The starting design is a 112-residue nanobody (VHH) that does not settle into any reliable position on its target, an NAD(P)H azoreductase from Amycolatopsis sp. CA-230715 (possibly one domain of it). None of these binders has been made or assayed, and every structure and binding effect is a computed prediction.

Target sequence: MRPGAFAYNTIRLWGETIRRESVVRSPYGDARIAPMHEADIAAVAVTALLDDGHAGAKYVLTGPESLSQREQVEIIGKATGRTIRFEELTEEQAERDGVPTMPLDYLRSAVGAPAEILPTIAEVTGRPARTFAEWAEDHAGDFR

Starting binder sequence: EVQLVESGGGLVQAGGSLRLSCVASGIDFGDGLNAWYRQPPGNERDWVATIIFEFTYYADSVKGRFTVSRDNAKNTLYLQMNSLEPEDTATYYCWDFSENIWGQGTLVTVSS

The predicted pose of the binder on its target:
């Protein structure tokens, strides 16, 4: 699995500063990823393993939306009823201040183009992949 | 190389409990997706329980009786099985999604 693809990582990266200060501080606010709901990943695992014809295959999964880090913060704000500021940092500021981030090389490479969207979750499970807004509603309490 | 090793199986009376362990080497479980499956004698492999991050999911047949957990300091996945029934008799397998690998299995036999 690729780093930063899980929507749940936003709690680990941003949860404390959102709860304490209603702010996210990160480099590369315009870096785009396709966050996945953990329930969809669990459903793929259950479904794929019942089909022994694909034993040994490694799945490449994405969420259903290409979202910047800024857009993810806005969606979390909407789910929690909070206005959350995004404060753009340089890499140097993030490193100096010990700010948790996704890998900097990954974020840097994710600026300037949409994140890849694959239909795999829907094809394997037979159901549309859950959106980040749906994930944020499910997890709103983790940011309060 | 990457390897998963299950242990803790055995013979137990109906109503009893067992705890299965799965130790990983060559990879770290971390917050990844791991699962337990079981294969009853002469039947297909069935899903039992999944853990990803701190979230757990269970097959209806085991919900409330089985608990999956993970101890990342020991790189070990656990399955606590309580209130065992004869239909829980199976070889239990540990699975890692990221490498799509299985352990060798550990046999659980539940007698009446």
């Amino acid at each position: 699995m690729r780093p930063g693809a899980f929507a749940y990582n936003t709690i680990r990266l941003w949860g404390e500063t959102i709860r304490r200060e209603s702010v996210v501080r990160s480099p590369y606010g315009d870096a785009r990823i396709a966050p996945m709901h953990e329930a969809d990943i669990a459903a793929v695992a259950v479904t794929a393993l019942l089909d022994d014809g694909h034993a040994g295959a490694k799945y490449v999964l994405t969420g259903p939306e290409s979202l910047s880090q800024r857009e993810q913060v806005e969606i979390i704000g909407k789910a929690t009823g909070r206005t959350i500021r995004f404060e753009e940092l340089t890499e140097e500021q993030a490193e100096r201040d010990g700010v948790p981030t996704m890998p900097l090389d990954y974020l840097r490479s994710a600026v300037g183009a949409p994140a890849e969207i694959l239909p795999t979750i829907a094809e394997v499970t037979g159901r549309p992949a859950r959106t980040f807004a749906e994930w944020a509603e499910d997890h709103a309490g983790d940011f309060r | 190389e990457v390897q998963l090793v299950e242990s803790g199986g055995g013979l137990v009376q109906a109503g009893g409990s067992l705890r299965l362990s799965c130790v990983a080497s060559g990879i770290d479980f971390g917050d990844g997706l791991n699962a337990w499956y079981r294969q009853p004698p002469g039947n297909e492999r069935d899903w039992v329980a999944t853990i990803i991050f701190e979230f757990t999911y269970y097959a209806d047949s085991v919900k409330g009786r089985f608990t999956v957990s993970r101890d990342n300091a020991k790189n070990t996945l656990y399955l606590q099985m309580n209130s065992l029934e004869p239909e829980d008799t199976a070889t239990y397998y540990c699975w890692d999604f990221s490498e799509n690998i299985w352990g060798q299995g550990t046999l659980v036999t539940v007698s009446s």

Residues are numbered sequentially along each chain, with no antibody scheme applied. Every edit is to the binder, and each variant is compared with the parent sequence, meaning the best design up to that point.

## Variant 1: positions 53 and 55

Consider Phe53→Asp/Phe55→Asn. Does it raise, lower, or preserve predicted binding to the target?

Result: It lowers it. Two aromatic side chains in the binder's CDR2 loop become small and polar, and one gains a negative charge. Neither design docks convincingly, so contacts cannot explain the drop. The starting design remains the parent sequence.

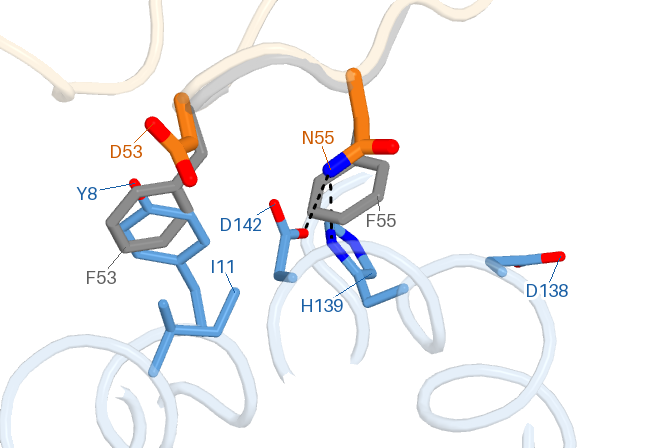
Phe53→Asp/Phe55→Asn with the old binder laid onto the new pose, showing old side chains in gray, new ones in orange, and the target's Tyr8, Ile11, Asp138, His139 and Asp142 in blue. These views use one predicted model apiece and draw its polar contacts as dashes; the text goes by what most predictions agree on, which may be fewer bonds.

## Variant 2: position 31

Can you tell what Asp31→Phe does to predicted affinity for the target?

Result: It leaves it about unchanged. An acid in CDR1 gives way to a hydrophobic ring, but the binder's placement is uncertain both before and after. That says little about what this position would prefer in a formed interface. The edit is not kept.

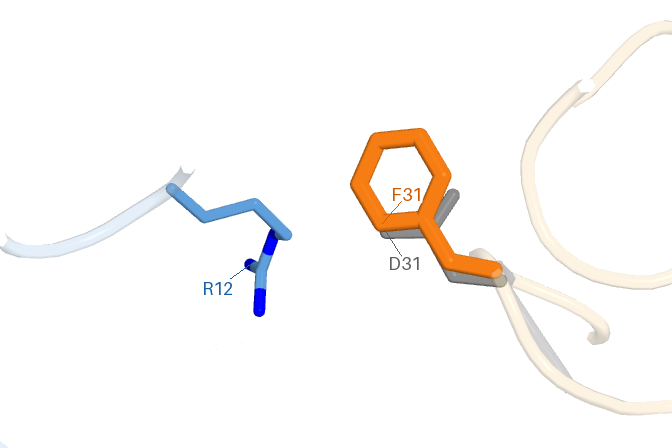
Asp31→Phe, shown with the target's Arg12.

## Variant 3: positions 53 and 55

If I introduce Phe53→Ile/Phe55→Val, does predicted binding go down?

Result: No, it goes up sharply. The binder now has a defined pose, with Ile53 resting against the target's Phe6 and Tyr8, and Val55 against its Tyr8 and Glu38. Smaller side chains that are still hydrophobic may let CDR2 fit this aromatic patch, although this variant cannot show which edit matters. Both enter the parent sequence.

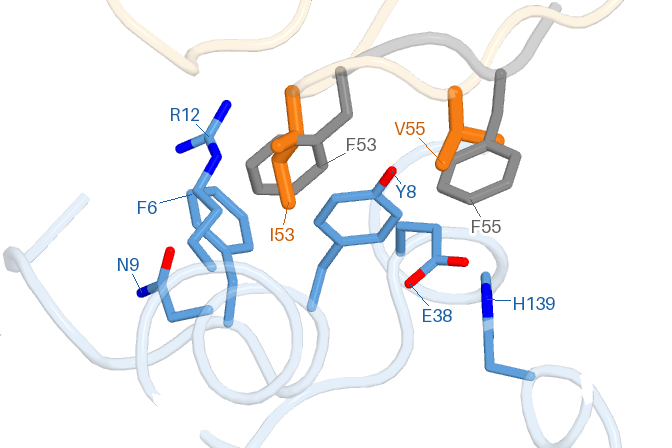
Phe53→Ile/Phe55→Val, with target residues including Phe6, Tyr8 and Glu38.

## Variant 4: positions 54 and 100

Is Glu54→Trp/Asn100→Val a predicted improvement over the parent sequence for binding the target?

Result: No, it is a large step backward. In the parent sequence, Glu54 of CDR2 hydrogen-bonds to the target's Tyr8, and Asn100 of CDR3 lies against the target's Gly56. With both polar side chains turned hydrophobic, the pose becomes unreliable. Either edit could be responsible, and neither is retained.

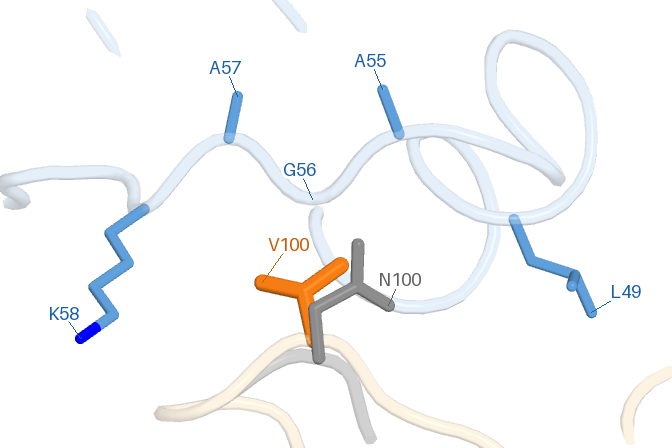
The Asn100→Val edit, with the target's Leu49 and Ala55 through Lys58.

## Variant 5: position 54

Take Glu54→Arg on its own. Is it expected to raise, lower, or preserve binding?

Result: It lowers it greatly. The binder no longer docks in a dependable way, and the hydrogen bond to the target's Tyr8 cannot be placed. Arginine is longer than glutamate, carries the opposite charge and donates hydrogen bonds where glutamate accepts them. Any of these differences might matter. Glu54 stays.

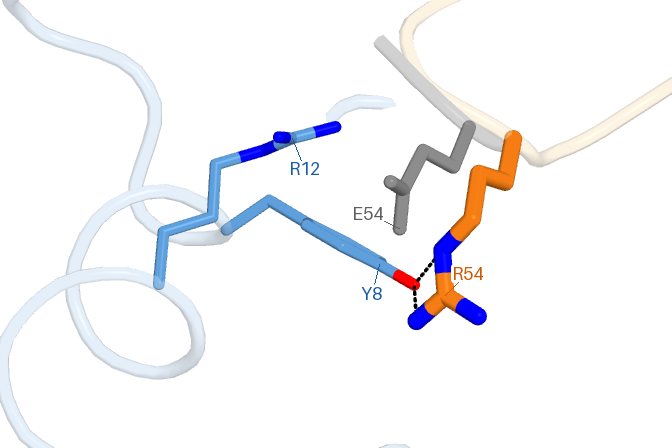
Glu54→Arg, shown with the target's Tyr8 and Arg12.

## Variant 6: position 54

What would you say Glu54→Met does to computed affinity?

Result: It lowers it. The binder still docks, but Met54 only grazes the target's Tyr8, where glutamate made a hydrogen bond. Methionine has roughly glutamate's length and flexibility without its charged tip, which suggests that shape alone supplies only part of what glutamate offers. The parent sequence is unchanged.

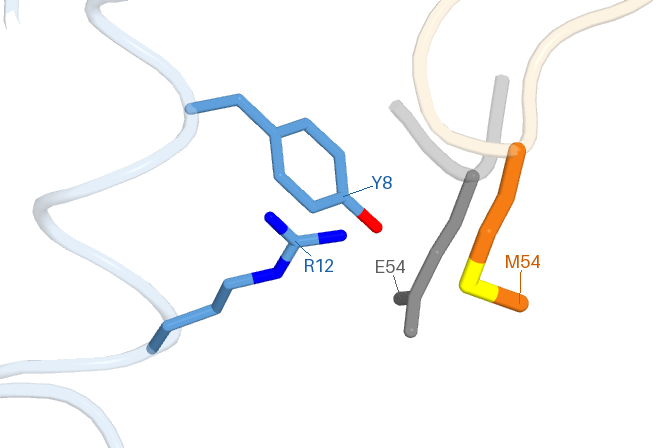
Glu54→Met, alongside the target's Tyr8 and Arg12.

## Variant 7: position 33

If I introduce Leu33→Val, does modelled binding drop?

Result: No, it holds about steady. Leu33 in CDR1 covers the target's Ile41, Ala42 and Ala45, while the shorter valine meets its Met1, Phe6 and Ile41.

The rest of the interface shifts too. The binder's Tyr37 gains a hydrogen bond to the backbone of the target's Ala45, and its Trp47 and Ile52 reach the target's Val46 and Ala42, respectively. Meanwhile, the binder's Trp95 leaves the target's Leu49, and its Phe97 leaves Ile41 and Ala45. Gains and losses seem to cancel, and Leu33 is retained.

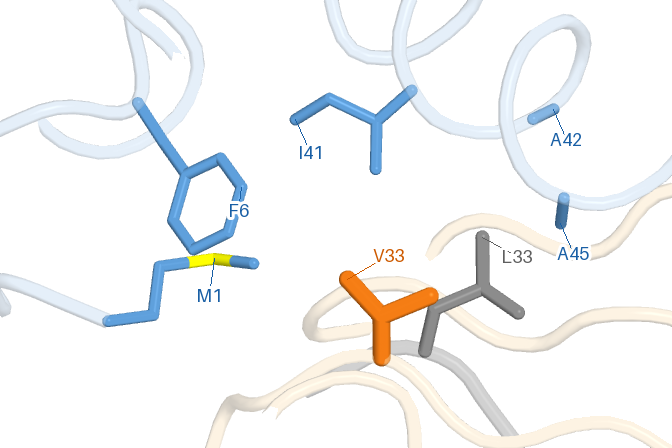
Leu33→Val, with the target's Met1, Phe6, Ile41, Ala42 and Ala45.

## Variant 8: position 57

Is the Tyr57→Val variant expected to bind better than the parent sequence?

Result: No, it is much worse. Tyr57 in CDR2 lies on the target's Ala42, and with valine the binder has no trustworthy pose. Alanine leaves a helix surface low and open, so a broad ring may cover it where a short, branched side chain cannot reach. The edit is dropped.

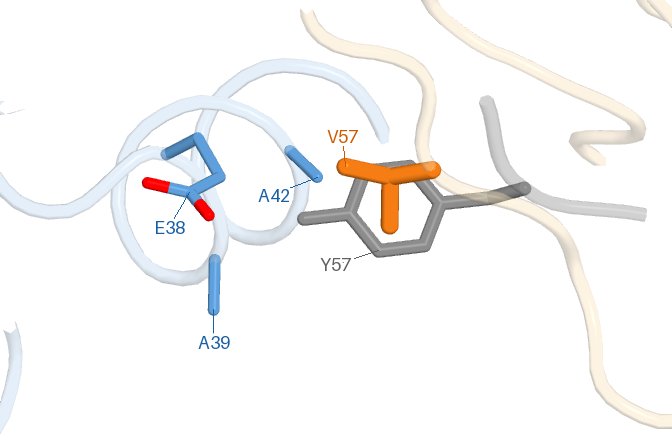
Tyr57→Val, with the target's Glu38, Ala39 and Ala42.

## Variant 9: position 57

Consider Tyr57→Gln. Does it strengthen, weaken, or preserve predicted binding?

Result: It weakens it considerably. The ring that rested on the target's Ala42 is gone, and docking is again uncertain. Glutamine is longer than valine and can form hydrogen bonds, yet that is not enough. What both replacements lack, and what the site probably favors, is a flat aromatic face. Tyr57 stays.

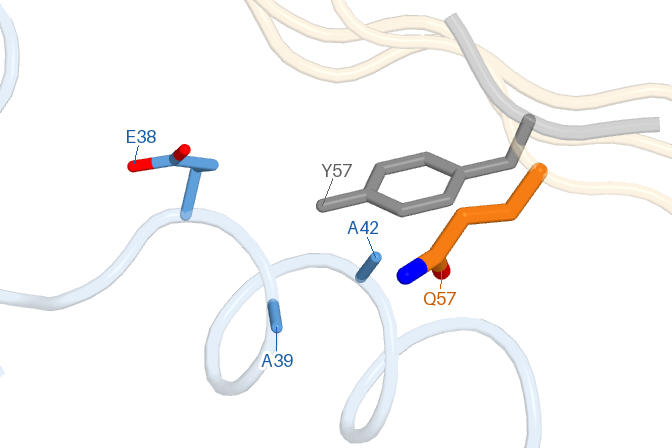
Tyr57→Gln, alongside the target's Glu38, Ala39 and Ala42.

## Variant 10: position 33

Can you tell what Leu33→Asp does to modelled affinity?

Result: It lowers it steeply, and no well-defined complex remains. Leu33 faces the target's Ile41, Ala42 and Ala45, whose nonpolar side chains offer nothing to compensate a carboxylate for losing its surrounding water. Since valine is tolerated, the position appears to care more about hydrophobicity than exact size. The edit is discarded.

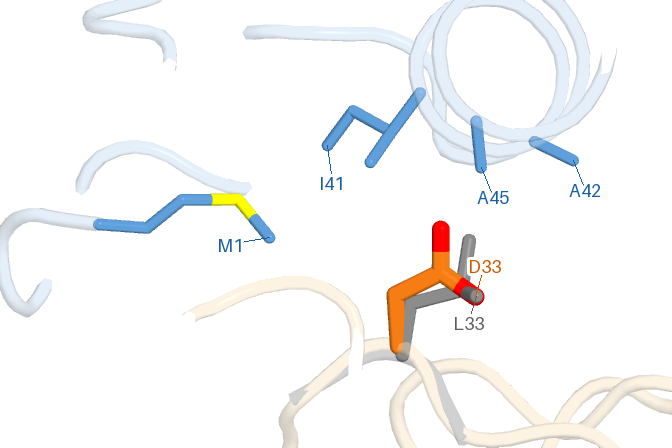
Leu33→Asp, with the variant laid onto the earlier design's pose beside the target's Met1, Ile41, Ala42 and Ala45.

## Variant 11: position 54

If I introduce Glu54→Asp, is binding predicted to go down?

Result: Yes, it drops a long way. Aspartate keeps the charge of the glutamate that hydrogen-bonds to the target's Tyr8, but it is one carbon shorter, and the pose becomes doubtful. Because uncharged methionine does less harm, side-chain length or its effect on the loop's shape may count as well as charge. Glu54 is kept.

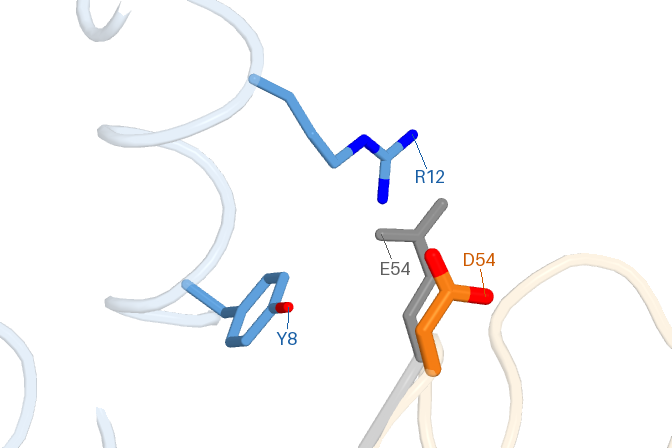
Glu54→Asp, with the target's Tyr8 and Arg12.

## Variant 12: position 55

Does the Val55→Ser variant improve on the parent sequence in predicted binding?

Result: No, it is a major setback. Val55 nestles against the target's Tyr8 and Glu38, whereas the serine variant finds no convincing placement. Serine is smaller and polar, so it probably cannot replace the packing of valine's methyl groups. The parent sequence stands.

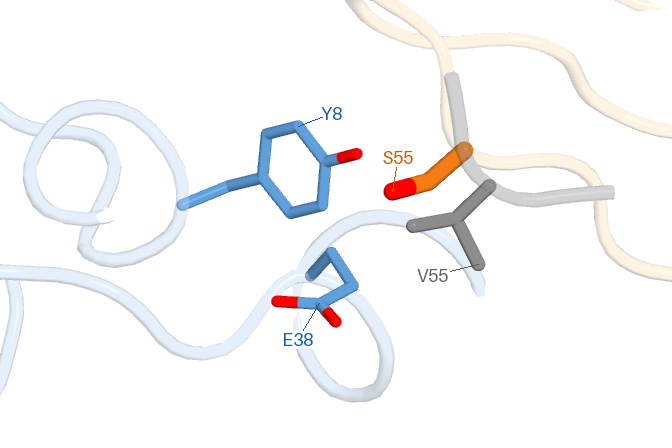
Val55→Ser, with the target's Tyr8 and Glu38.

## Variant 13: position 55

Consider Val55→Pro. Is it expected to raise, lower, or preserve binding?

Result: It lowers it sharply. Valine's fit against the target's Tyr8 and Glu38 gives way to uncertain docking. Proline is nonpolar and close to valine in size, but it restricts the backbone and lacks an amide hydrogen, so it may distort CDR2. Val55 remains.

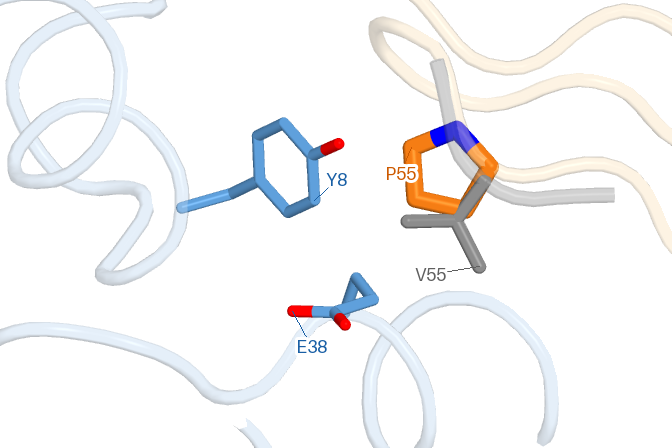
Val55→Pro, alongside the target's Tyr8 and Glu38.

## Variant 14: position 53

What do you think Ile53→Phe does to predicted affinity?

Result: It raises it greatly. Phe53 keeps isoleucine's contacts with the target's Phe6 and Tyr8 and extends to its Glu38, plausibly because a larger ring fills this aromatic patch better. The binder's Trp47 and Tyr57 also pick up the target's Val46 and Ala39, respectively. The binder's Phe97 loses the target's Ile41 and Val44, and Glu54 loses its hydrogen bond to the target's Tyr8, so that bond is evidently dispensable here.

This variant becomes the parent sequence. It differs from the starting design only by Phe55→Val, which shows that this edit is enough to establish a pose.

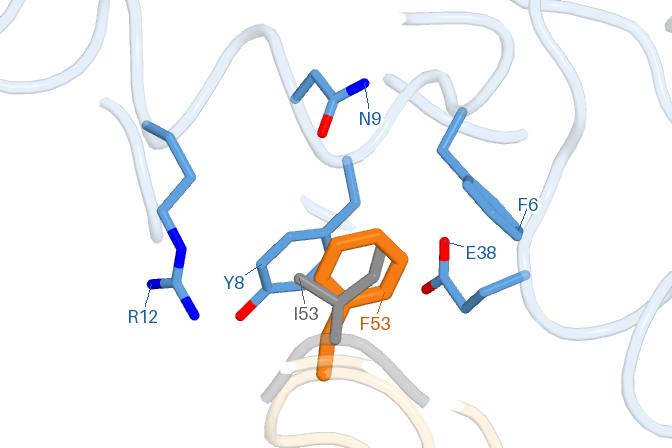
Ile53→Phe, with target residues including Phe6, Tyr8 and Glu38.

## Variant 15: positions 53 and 100

If I introduce Phe53→Tyr/Asn100→His, does computed binding fall?

Result: Yes, it falls heavily, and the pose is no longer reliable. Tyrosine adds a hydroxyl to the ring that meets the target's Phe6, Tyr8 and Glu38. Histidine puts a bulkier group where asparagine touches the target's Gly56. Crowding at either site is possible, but the two effects cannot be separated. Neither edit is carried forward.

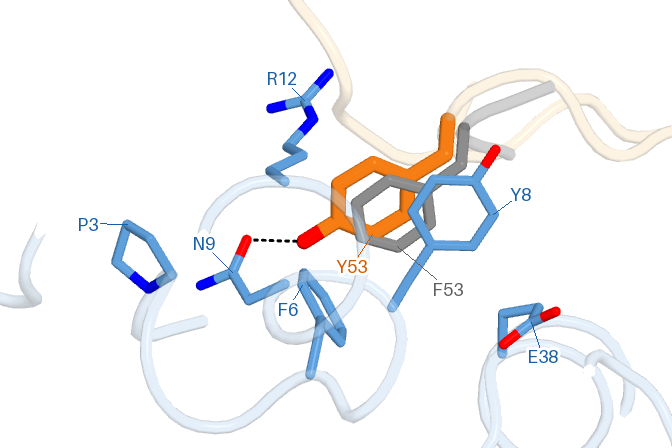
The Phe53→Tyr edit, with target residues including Phe6, Tyr8 and Glu38.

## Variant 16: position 53

Is Phe53→Val a predicted improvement over the parent sequence?

Result: No, it is far worse. Val53 still touches the target's Phe6 and Tyr8 but falls short of its Glu38, and the binder's Trp47 loses the target's Val46. The binder's Phe97 newly meets the target's Tyr59, and its Glu99 forms a salt bridge with the target's Lys58, but these do not compensate. As with isoleucine, a smaller aliphatic group seems to underfill the site. Phe53 stays.

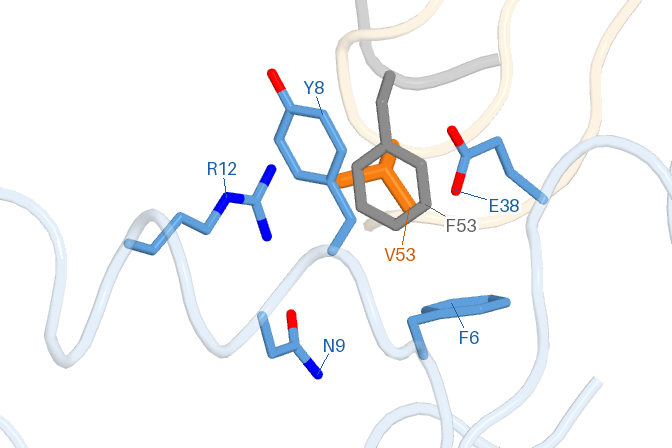
Phe53→Val, with target residues including Phe6, Tyr8 and Glu38.

## Variant 17: positions 57 and 100

Consider Tyr57→Leu/Asn100→Phe. Does it raise, lower, or preserve modelled binding?

Result: It lowers it greatly, leaving the binder without a clear position. Leucine removes the ring covering the target's Ala39 and Ala42, while phenylalanine adds one where asparagine lies against the target's Gly56. The drop fits the earlier replacements of Tyr57, though either edit could cause it. Both are set aside.

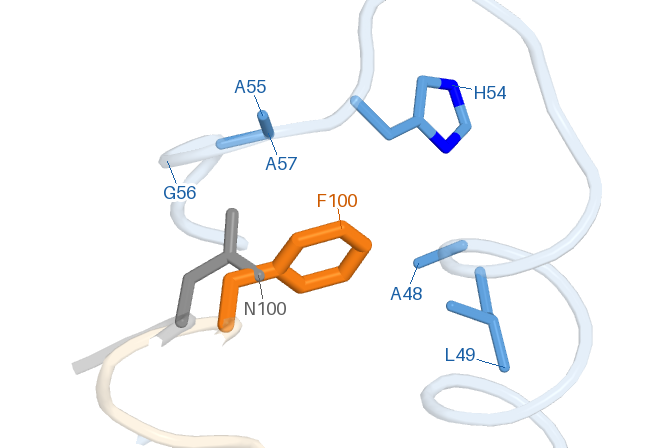
The Asn100→Phe edit, with target residues including Leu49, Ala55, Gly56 and Ala57.

## Variant 18: position 50

Can you tell what Thr50→Ile does to predicted affinity?

Result: It raises it. Thr50 in CDR2 only skims the target's Ala42, whereas isoleucine sits firmly against it, and the binder's Phe97 regains contact with the target's Val44. Isoleucine keeps threonine's branching but swaps the hydroxyl for an ethyl group, which likely closes a gap over this nonpolar surface. The edit is kept.

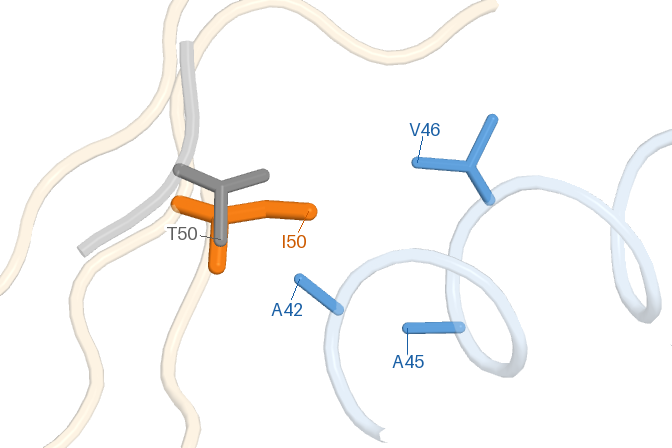
Thr50→Ile, with the target's Ala42, Ala45 and Val46.

## What the target wants

The best design overall is variant 18, which carries Thr50→Ile/Phe55→Val. It is predicted to bind far better than the starting design, and its modelled interface is well defined.

Final binder sequence: EVQLVESGGGLVQAGGSLRLSCVASGIDFGDGLNAWYRQPPGNERDWVAIIIFEVTYYADSVKGRFTVSRDNAKNTLYLQMNSLEPEDTATYYCWDFSENIWGQGTLVTVSS

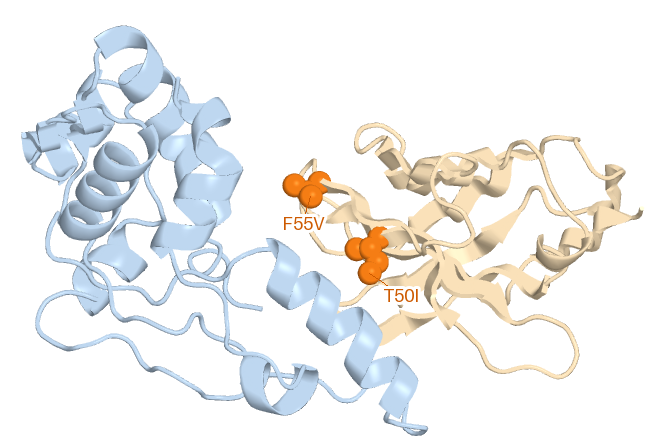
The whole final complex, with the target in pale blue, the binder in pale orange, and the changed side chains Ile50 and Val55 as orange spheres.

The predictions favor broad hydrophobic coverage of the target's helical surface from Glu38 to Leu49. The binder's Leu33 covers Ile41 and Ala45, Ile50 covers Ala42, and Tyr57 lies over Ala39 and Ala42 while hydrogen-bonding to the Ala39 backbone. Leucine or valine suits position 33, isoleucine beats threonine at 50, and tyrosine outperforms the nonaromatic side chains tried at 57. The binder's Trp95 and Phe97, with framework residues Tyr37, Trp47 and Trp102, extend this coverage, though none was varied.

At the neighboring patch formed by the target's Phe6, Tyr8 and Glu38, the predictions favor phenylalanine at binder position 53 and a compact, branched valine at 55, with the unvaried Ile52 packing alongside. They also favor glutamate at 54, although the final contacts do not explain why.

Polar contacts complete the interface. The binder's Asp31 forms a salt bridge with the target's Arg12, and its Asn100 hydrogen-bonds to the backbone of the target's Gly56. Both look worth keeping, but Asp31 was changed only before a pose existed, and Asn100 was never changed alone.

The predictions argue against aspartate at binder position 33, small aliphatic side chains at 53, arginine, aspartate or methionine at 54, phenylalanine, serine or proline at 55, and removing the ring at 57.